Editing a nanobody against a bacterial response regulator

The target was a response regulator transcription factor from Gammaproteobacteria.

Target sequence: MNRILVVEDDPEISEPLLRLLEANNFQVLHCFSGEQVFPAIAQFKPSLILLDIVLPVIDGLQICQDVRLNSDIPIIIMSAKASYSDRLDGFKMGADDFVCKPFSMSELVLRINSVMKRSKSRIS

Starting nanobody (VHH), numbered sequentially along the chain: QVQLQESGGGLVQAGGSLRLSCAASRSISDLTGINWYRQPPGMQRELVATILRSGITYYADSVKGRFTISRDRARNTVYLQMNSLKPEDTGVYYCNAMLFNPRRRTLDSYWGQGTQVTVSS

Predicted starting complex, target first:
């Protein structure tokens, strides 16, 4: 499975990210706001979620917690907040990894592959 | 394109009930999901309830146990049954439809015009 749900409201971030993921043979679905996430999960059945926690309507940390309550879909948080406590909050809510904005696109692909590899081991 | 028309709002005393309706211009079986939002006076819209194409539902914590979202595919309508209403439930209630756009790789969002709910103490 190579489907990635991208949850990001800033098109300056999302547009190049979608193109990068497609160039790396991922299928993508883009959500602009938090309330779209569960409908998108049902529609698209992603194998990984890239989640910005600063979103309109619903808090991204709340989304992370809610997704984890209902599934084991891997979550990588994308955030401009990089403090140790910000990272701990993400992991406490069930995130599998955390990347700080601005991030290297090549680093992101490596983290995606690493997290998806761990997820396959947990499922099998 | 999806057109949505809400109805069923009104004035009700605290502890009372209302049922809101949202009639859709296309089959609700084609939609990824339908949401109810509300906008309290002077505040931003907030998500209240969701029903997905599969029938799975989600509720905001503030309405769990009091509100029920449901659908009637034959009438092409989604309902919000609101019981044990409180003054803080006052606001304009909006129906929102999500439709998958595979070409754009997005969920496109469509809004009704809203229906007023007023809960007096």
């Amino acid at each position: 499975m190579n489907r990635i749900l991208v949850v990001e409201d800033d098109p300056e971030i999302s547009e190049p990210l979608l193109r990068l993921l497609e160039a790396n043979n991922f299928q993508v679905l883009h959500c602009f706001s938090g309330e779209q996430v569960f409908p998108a999960i049902a529609q698209f059945k992603p194998s990984l979620i890239l989640l910005d926690i600063v979103l309109p309507v619903i808090d991204g940390l709340q989304i992370c917690q809610d997704v984890r309550l209902n599934s084991d879909i891997p979550i990588i948080i994308m955030s401009a907040k990089a403090s140790y406590s910000d990272r701990l909050d993400g992991f406490k809510m069930g995130a599998d990894d955390f990347v700080c904005k601005p991030f290297s696109m090549s680093e992101l692909v490596l983290r995606i592959n690493s997290v998806m590899k761990r997820s396959k081991s947990r499922i099998s | 394109q999806v057109q949505l028309q809400e109805s069923g709002g009104g004035l009700v005393q605290a502890g009372g009930s209302l049922r809101l309706s949202c009639a859709a211009s296309r089959s609700i079986s084609d939609l990824t999901g339908i949401n109810w939002y509300r906008q309290p006076p002077g505040m931003q819209r907030e998500l209240v309830a969701t029903i997905l194409r599969s029938g799975i539902t989600y509720y905001a914590d503030s309405v769990k146990g009091r509100f029920t979202i449901s659908r009637d595919r034959a009438r092409n309508t989604v309902y919000l049954q609101m019981n044990s209403l409180k003054p803080e439930d006052t606001g304009v209630y909006y129906c929102n439809a999500m439709l998958f756009n595979p070409r754009r790789r997005t969920l496109d969002s469509y809004w009704g015009q809203g229906t007023q709910v007023t809960v007096s103490s």

All structures and outcomes here were computed rather than measured, with each edit judged by how a model rated the predicted interface.

The first step was R105N, in the binder's CDR3 loop, and it ranked lower than the starting design. Arg105 had lain against the target's Glu22 and formed a salt bridge with it, while its backbone hydrogen-bonded to that of target His30. With asparagine, the model could not place the nanobody reliably. Asparagine can offer the same backbone bond, so the likelier loss was arginine's reach and positive charge. The starting design remained the baseline.

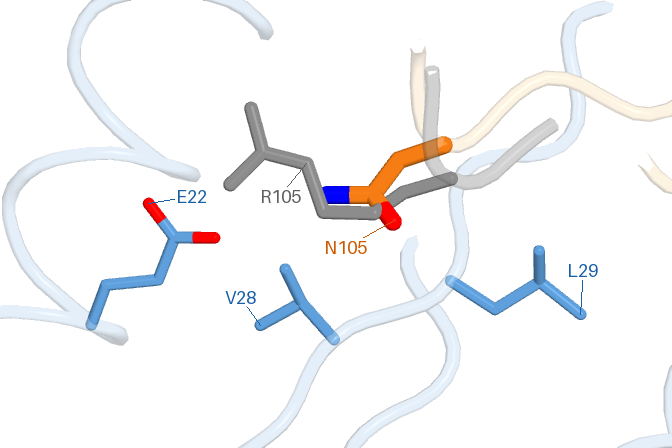
R105N laid onto the earlier pose, with the old side chain in gray, the new one in orange and target Glu22, Val28 and Leu29 in blue. Each close-up shows one of several predicted models, with close polar atoms joined by dashes; the text counts only contacts that most of the models share.

Next came M98N+T106A, both in CDR3, and the predicted effect was positive. Met98 had rested on target Pro39, whereas Asn98 met target Gln43 and hydrogen-bonded to it, a natural pairing of amide side chains. Thr106 had leaned on target Phe32, while the smaller Ala106 only grazed that area. Elsewhere, binder Arg45 gained a salt bridge to target Glu35, and binder Leu107 lost contact with target Pro39. The new hydrogen bond may have helped, but neither edit was tried alone. Both entered the baseline.

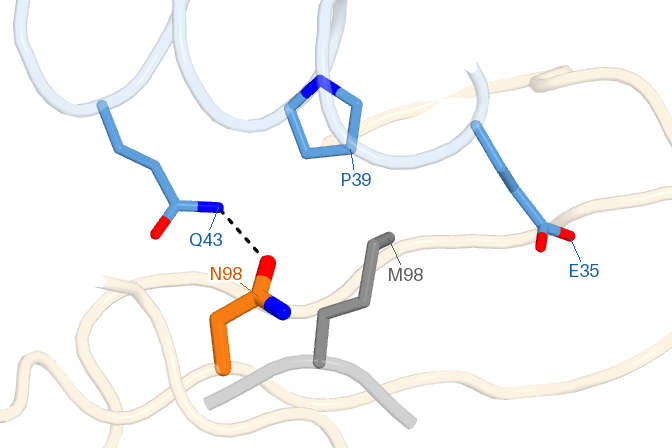
M98N with target Glu35, Pro39 and Gln43.

F100M, further along CDR3, outperformed that baseline in silico. Phe100 had sat against target Leu29, and Met100 lay against target Gln43 and Phe44 instead. The backbone of binder Gly33 also gained a hydrogen bond to Gln43, and binder Leu107 traded target Leu29 for Pro39 and Gln43. A flexible hydrophobic chain may have fitted this spot more easily than a rigid ring, letting its neighbors settle. Met100 was carried forward.

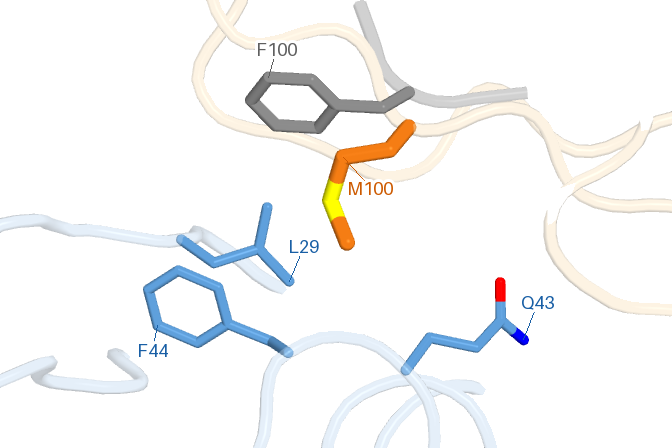
F100M with target Leu29, Gln43 and Phe44.

The step Y58K, in CDR2, was predicted to bind much worse. Tyr58 had been in contact with target Ala42, and the lysine variant had no dependable docked position. The edit exchanged an aromatic ring for a flexible, charged chain, but that modest contact did not explain so large a drop. The baseline kept Tyr58.

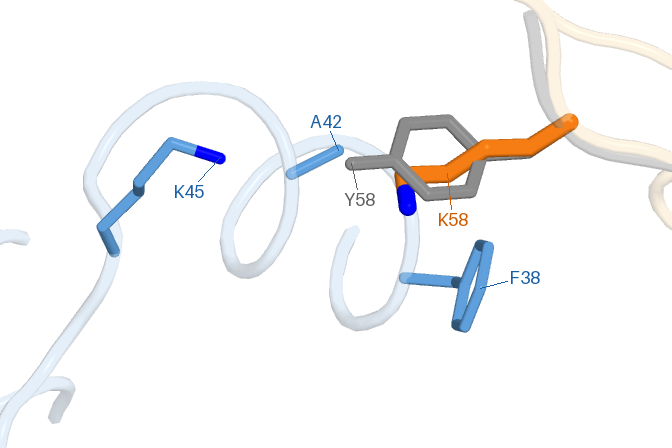
Y58K laid onto the earlier pose, near target Phe38, Ala42 and Lys45.

G33S+L52R+R105V changed all three CDRs and ranked far lower. In the baseline, the backbone of Gly33 bonded to target Gln43, Leu52 covered target Ala42 and Gln43, and Arg105 stretched over target Leu18 and Val28 to pair with Glu22. No convincing complex emerged for the variant. Valine cannot form that salt bridge, which echoed the first step, though crowding at position 33 or a new charge at 52 could also have contributed. None of the edits was kept.

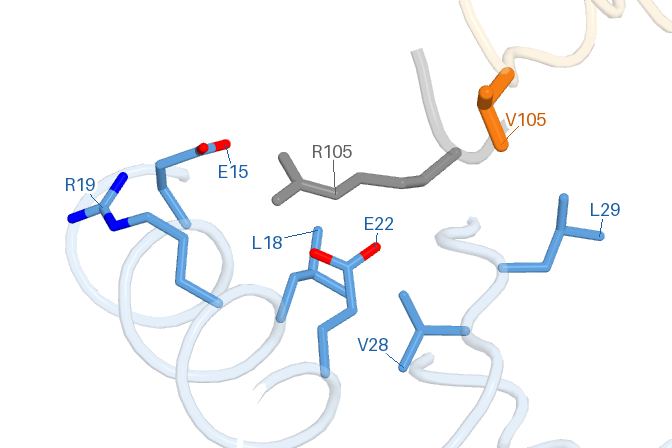
R105V laid onto the earlier pose, among target residues including Glu15, Leu18, Glu22 and Val28.

For A106P, in CDR3, the predicted effect was strongly negative. Ala106 had only brushed target Leu29 and His30, yet proline left the nanobody's placement uncertain. The cause may have been the backbone: proline restricts its angles and removes an amide hydrogen, here directly beside the main-chain bond between binder Arg105 and target His30. Alanine stayed.

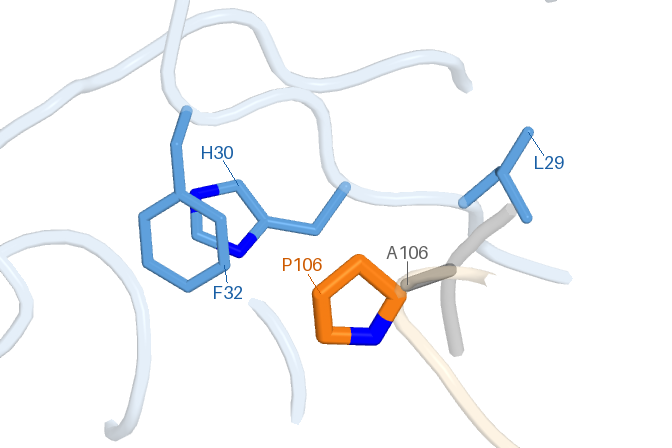
A106P laid onto the earlier pose, beside target Leu29, His30 and Phe32.

The CDR3 combination N98M+M100F+R105Y underperformed by a wide margin in silico. It removed the Asn98 amide that bonded to target Gln43, the Met100 chain that lay on target Gln43 and Phe44, and the Arg105 charge that paired with target Glu22. The model found no reliable arrangement. With two earlier edits reversed and the arginine gone at once, the loss could not be assigned to one position, and the baseline stood.

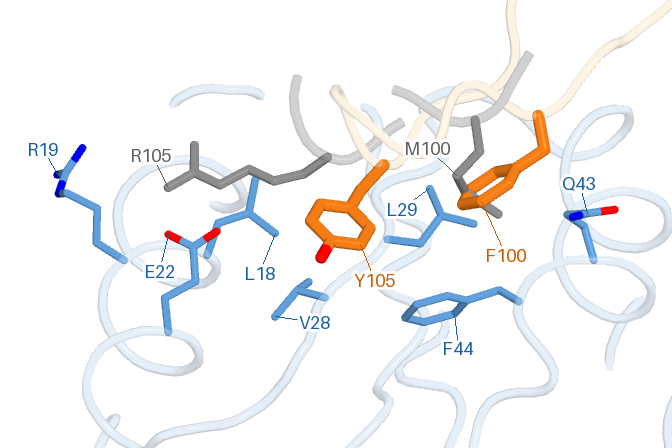
R105Y and M100F, with target residues including Glu22, Leu29, Gln43 and Phe44.

G33E, in CDR1, ranked far below the baseline. Gly33 had come close enough to target Gln43 to hydrogen-bond through its backbone, and the glutamate variant could not be docked with confidence. Having no side chain probably allowed that approach, leaving little room for a long, charged one. The earlier step containing G33S was consistent with this reading. Glycine was retained.

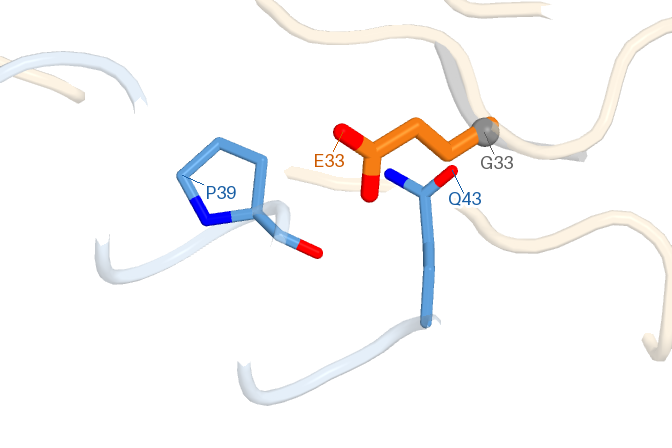
G33E laid onto the earlier pose, next to target Pro39 and Gln43.

With R105W, the nanobody was predicted to bind far worse. Arg105 had combined nonpolar contact with target Leu18 and Val28 with its salt bridge to Glu22, and the variant yielded no trustworthy complex. Tryptophan has ample nonpolar surface but no charge, which suggested that bulk could not stand in for a slender, positive side chain here. The edit was dropped.

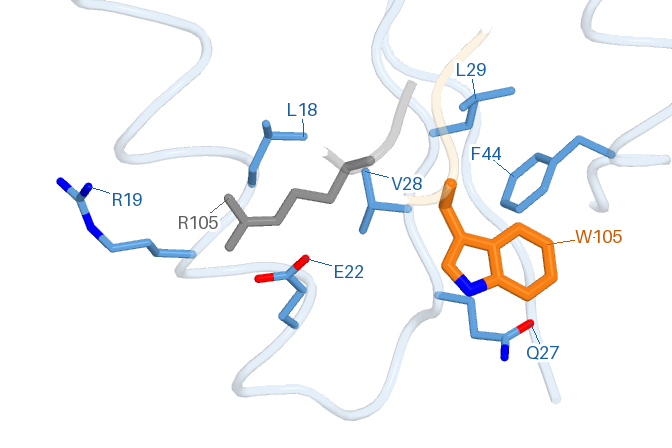
R105W, with target residues including Leu18, Arg19, Glu22 and Val28.

T32W+L52Q, spanning CDR1 and CDR2, had a large negative predicted effect. Thr32 had hydrogen-bonded to target Gln43, and Leu52 had rested on target Ala42 and Gln43. The variant's position on the target was unresolved. Tryptophan may have been too large for the threonine's place, or glutamine too polar for the leucine's, and this step could not separate the two. The baseline was unchanged.

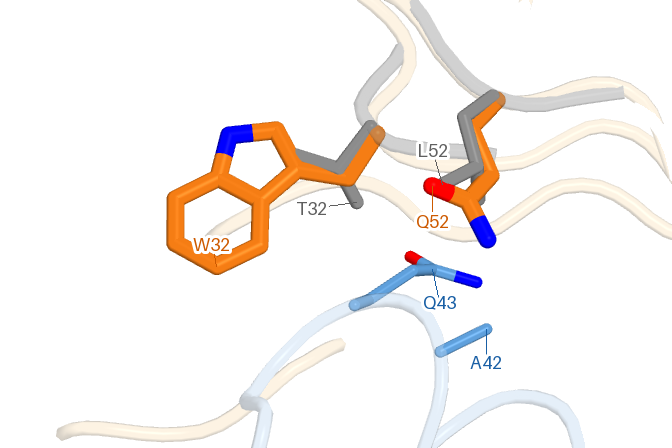
T32W and L52Q laid onto the earlier pose, by target Ala42 and Gln43.

L52V, in CDR2, ranked higher. Val52 touched target Ala42 and Gln43 just as leucine had. Meanwhile binder Leu107 regained target Leu29, and binder Trp111 lost contact with target Glu35. A shorter hydrophobic side chain may have fitted more comfortably, although the contacts gave no clear explanation. Val52 joined the baseline.

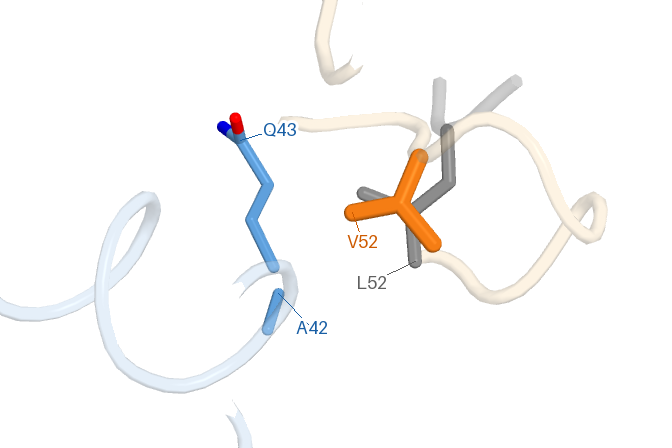
L52V with target Ala42 and Gln43.

Y58K was then applied to this new baseline, and it underperformed heavily in silico. By now Tyr58 had no consistent contact with the target, yet the lysine variant again lacked a reliable placement. Direct contacts could not account for the result, and the edit was not adopted.

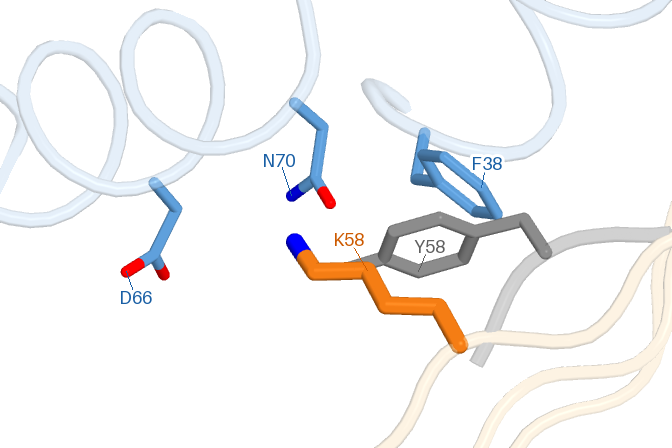
Y58K with target Phe38, Asp66 and Asn70.

The next step, M100Y+L107M+D108E in CDR3, was predicted to bind much worse. Met100 had lain on target Gln43 and Phe44, and Leu107 had nestled among target Leu29, Pro39, Ala40 and Gln43, while Asp108 made no lasting contact. The model settled on no clear complex. A ring at position 100 was a plausible cause, since methionine had outranked phenylalanine there, but the edits were not separated. All three were discarded.

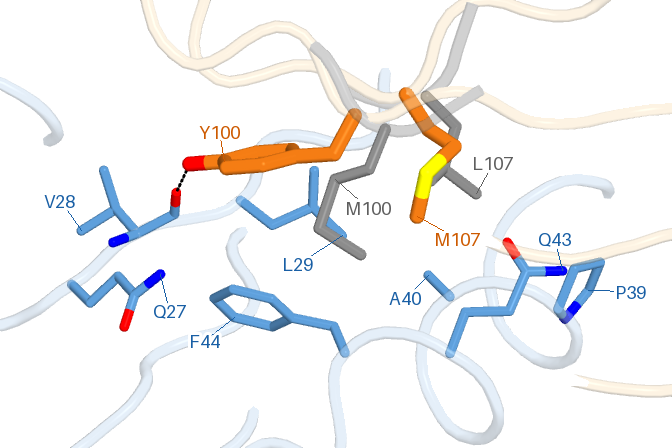
L107M and M100Y, with target residues including Leu29, Pro39, Gln43 and Phe44.

N35S+Y58K+L107M, one edit in each CDR, outperformed the baseline in silico. The nanobody shifted on the target. Asn35 had touched target Pro39, whereas Ser35 had no regular partner, and Lys58 now lay against target Phe38. Met107 kept leucine's contacts with target Leu29, Pro39 and Ala40, left Gln43 and reached Cys31 and Gln36, while its backbone hydrogen-bonded to Gln36 and to the backbone of His30. Binder Thr50 also met target Phe38 and binder Tyr37 met target Ile58, though the salt bridge from binder Arg45 to target Glu35 was lost.

Y58K had twice ranked far lower alone, so its effect evidently depended on its companions. Perhaps the smaller serine and the flexible methionine allowed a shift that gave lysine's hydrocarbon stem a ring to lie on. No single edit could be credited, and all three were carried forward.

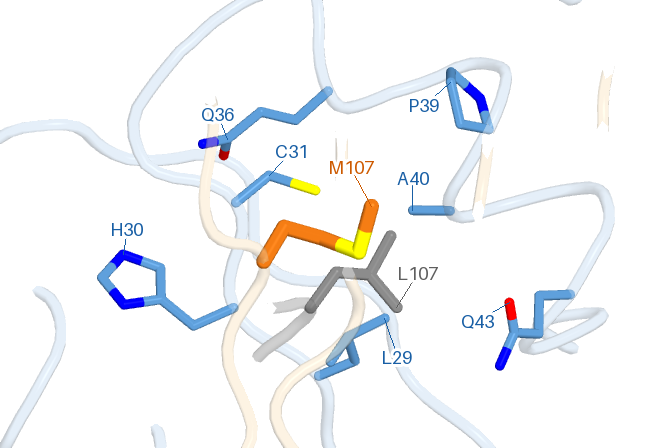
L107M, with target residues including Leu29, His30, Cys31, Gln36 and Pro39.

T50N+R104Y, in CDR2 and CDR3, ranked far lower. Asn50 touched target Phe38 as Thr50 had, and Tyr104 lost the faint contact that Arg104 had made with target Phe32. Binder Asn98, which in the shifted baseline hydrogen-bonded to the backbone of target Glu35, lost that bond. This loss, or a more polar group against the Phe38 ring, may have mattered, but such small changes did not fully explain the drop. Neither edit was kept.

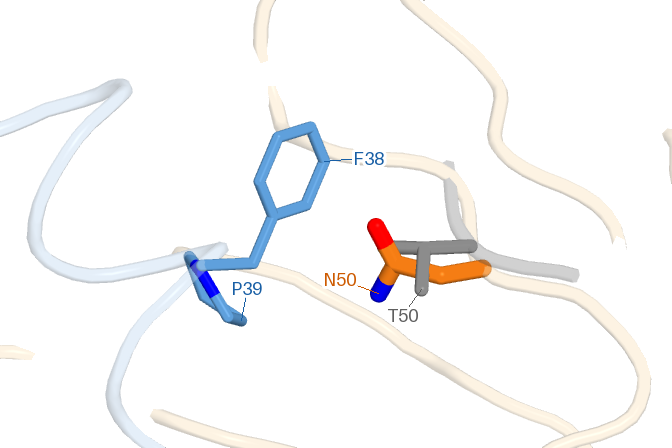
T50N with target Phe38 and Pro39.

G33V+N98T+M107W, in CDR1 and CDR3, greatly underperformed the baseline in silico. Gly33 had lightly touched target Pro39, and Asn98 had bonded to the backbone of target Glu35 while resting on Gln36 and Pro39. Met107 had been tucked among target Leu29, Cys31, Gln36, Pro39 and Ala40. The model offered no credible placement for the variant. Tryptophan may have been too bulky for the methionine's niche, though added bulk at 33 or a shorter reach at 98 could also have played a part. The baseline took none of these edits.

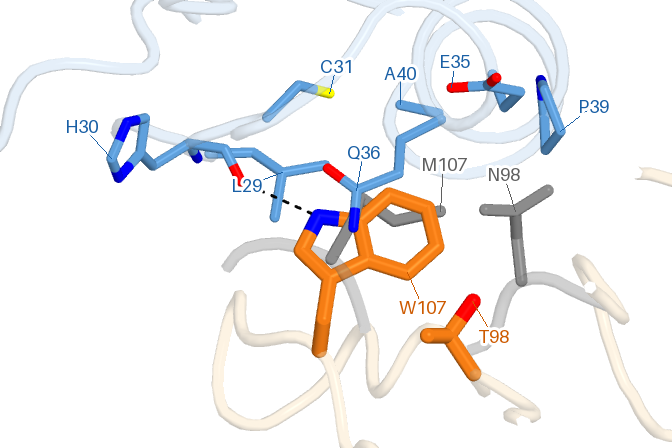
M107W and N98T, with target residues including Leu29, Cys31, Glu35, Gln36 and Pro39.

For R104K+D108N, both in CDR3, the predicted effect was about neutral. Lys104 gave up arginine's glancing contact with target Phe32, and Asn108 skimmed target Gln36 as aspartate had. Binder Ala106 gained contact with Phe32, while binder Met107 lost target Pro39. Both edits were mild changes at the rim of the interface, which probably explained their small effect. The baseline stayed as it was.

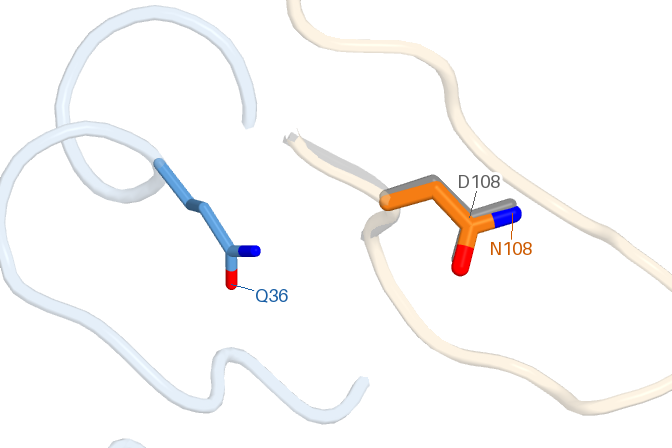
D108N with target Gln36.

K58T+S109Y, in CDR2 and CDR3, was predicted to bind far worse. Lys58 had lain on target Phe38, and Ser109 had fitted against target Glu35 and Gln36, hydrogen-bonding to Glu35. The variant could not be placed with any certainty. Tyrosine may have overfilled the serine's space, or threonine may have fallen short of Phe38. The pair was set aside.

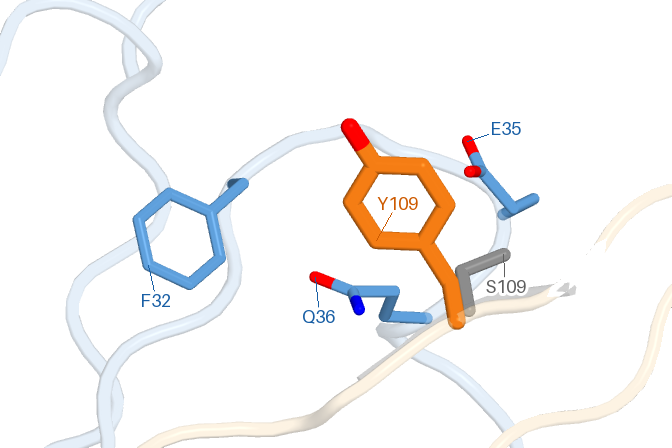
S109Y with target Phe32, Glu35 and Gln36.

The best design overall was the baseline that emerged from N35S+Y58K+L107M. It carried N35S+L52V+Y58K+M98N+F100M+T106A+L107M, ranked far higher than the start and had a confidently predicted interface.

Final sequence: QVQLQESGGGLVQAGGSLRLSCAASRSISDLTGISWYRQPPGMQRELVATIVRSGITKYADSVKGRFTISRDRARNTVYLQMNSLKPEDTGVYYCNANLMNPRRRAMDSYWGQGTQVTVSS

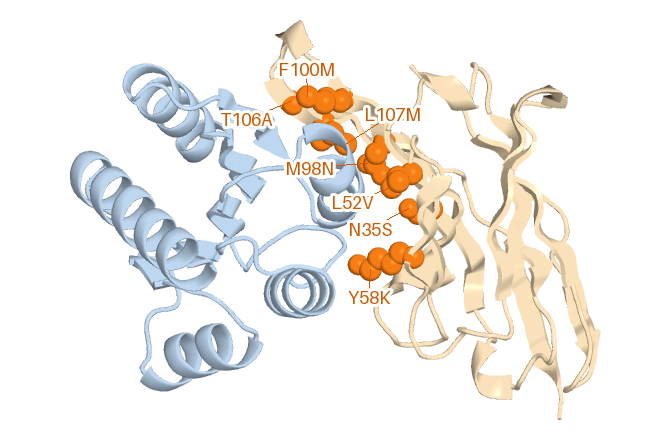
The whole final complex, with the target in pale blue, the binder in pale orange and the side chains that differ from the start as orange spheres.

Against this target, the predictions favored an interface carried largely by CDR3. Binder position 105 called for arginine, which in the final design crossed target Leu18 and Val28 and paired with Glu15 and Glu22. The binder's backbone at 105 and 107 bonded to that of target His30, with alanine tolerated in between. Flexible, hydrophobic methionines suited position 100, against target Leu29 and Gln43, and position 107, between target Leu29 and the helix bearing Gln36, Pro39 and Ala40. Of those two, only Met100 was tested alone. Small polar side chains supplied hydrogen bonds, from binder Asn98 and Ser109 to target Glu35 and from binder Thr32 to target Gln43.

Around that core, the predictions favored glycine at binder position 33 and a compact hydrophobic valine at 52, which joined Thr50 and Lys58 on target Phe38. The binder's framework aromatics Tyr37 and Trp111 covered target Glu35 and reached Ile58 and Val57, respectively. The clearest things to avoid in the binder were replacing Arg105, proline at 106, glutamate at 33, and lysine at 58 without its accompanying edits. Large aromatics at 32, 107 and 109 also looked unfavorable, though they were only tried in combination with other changes.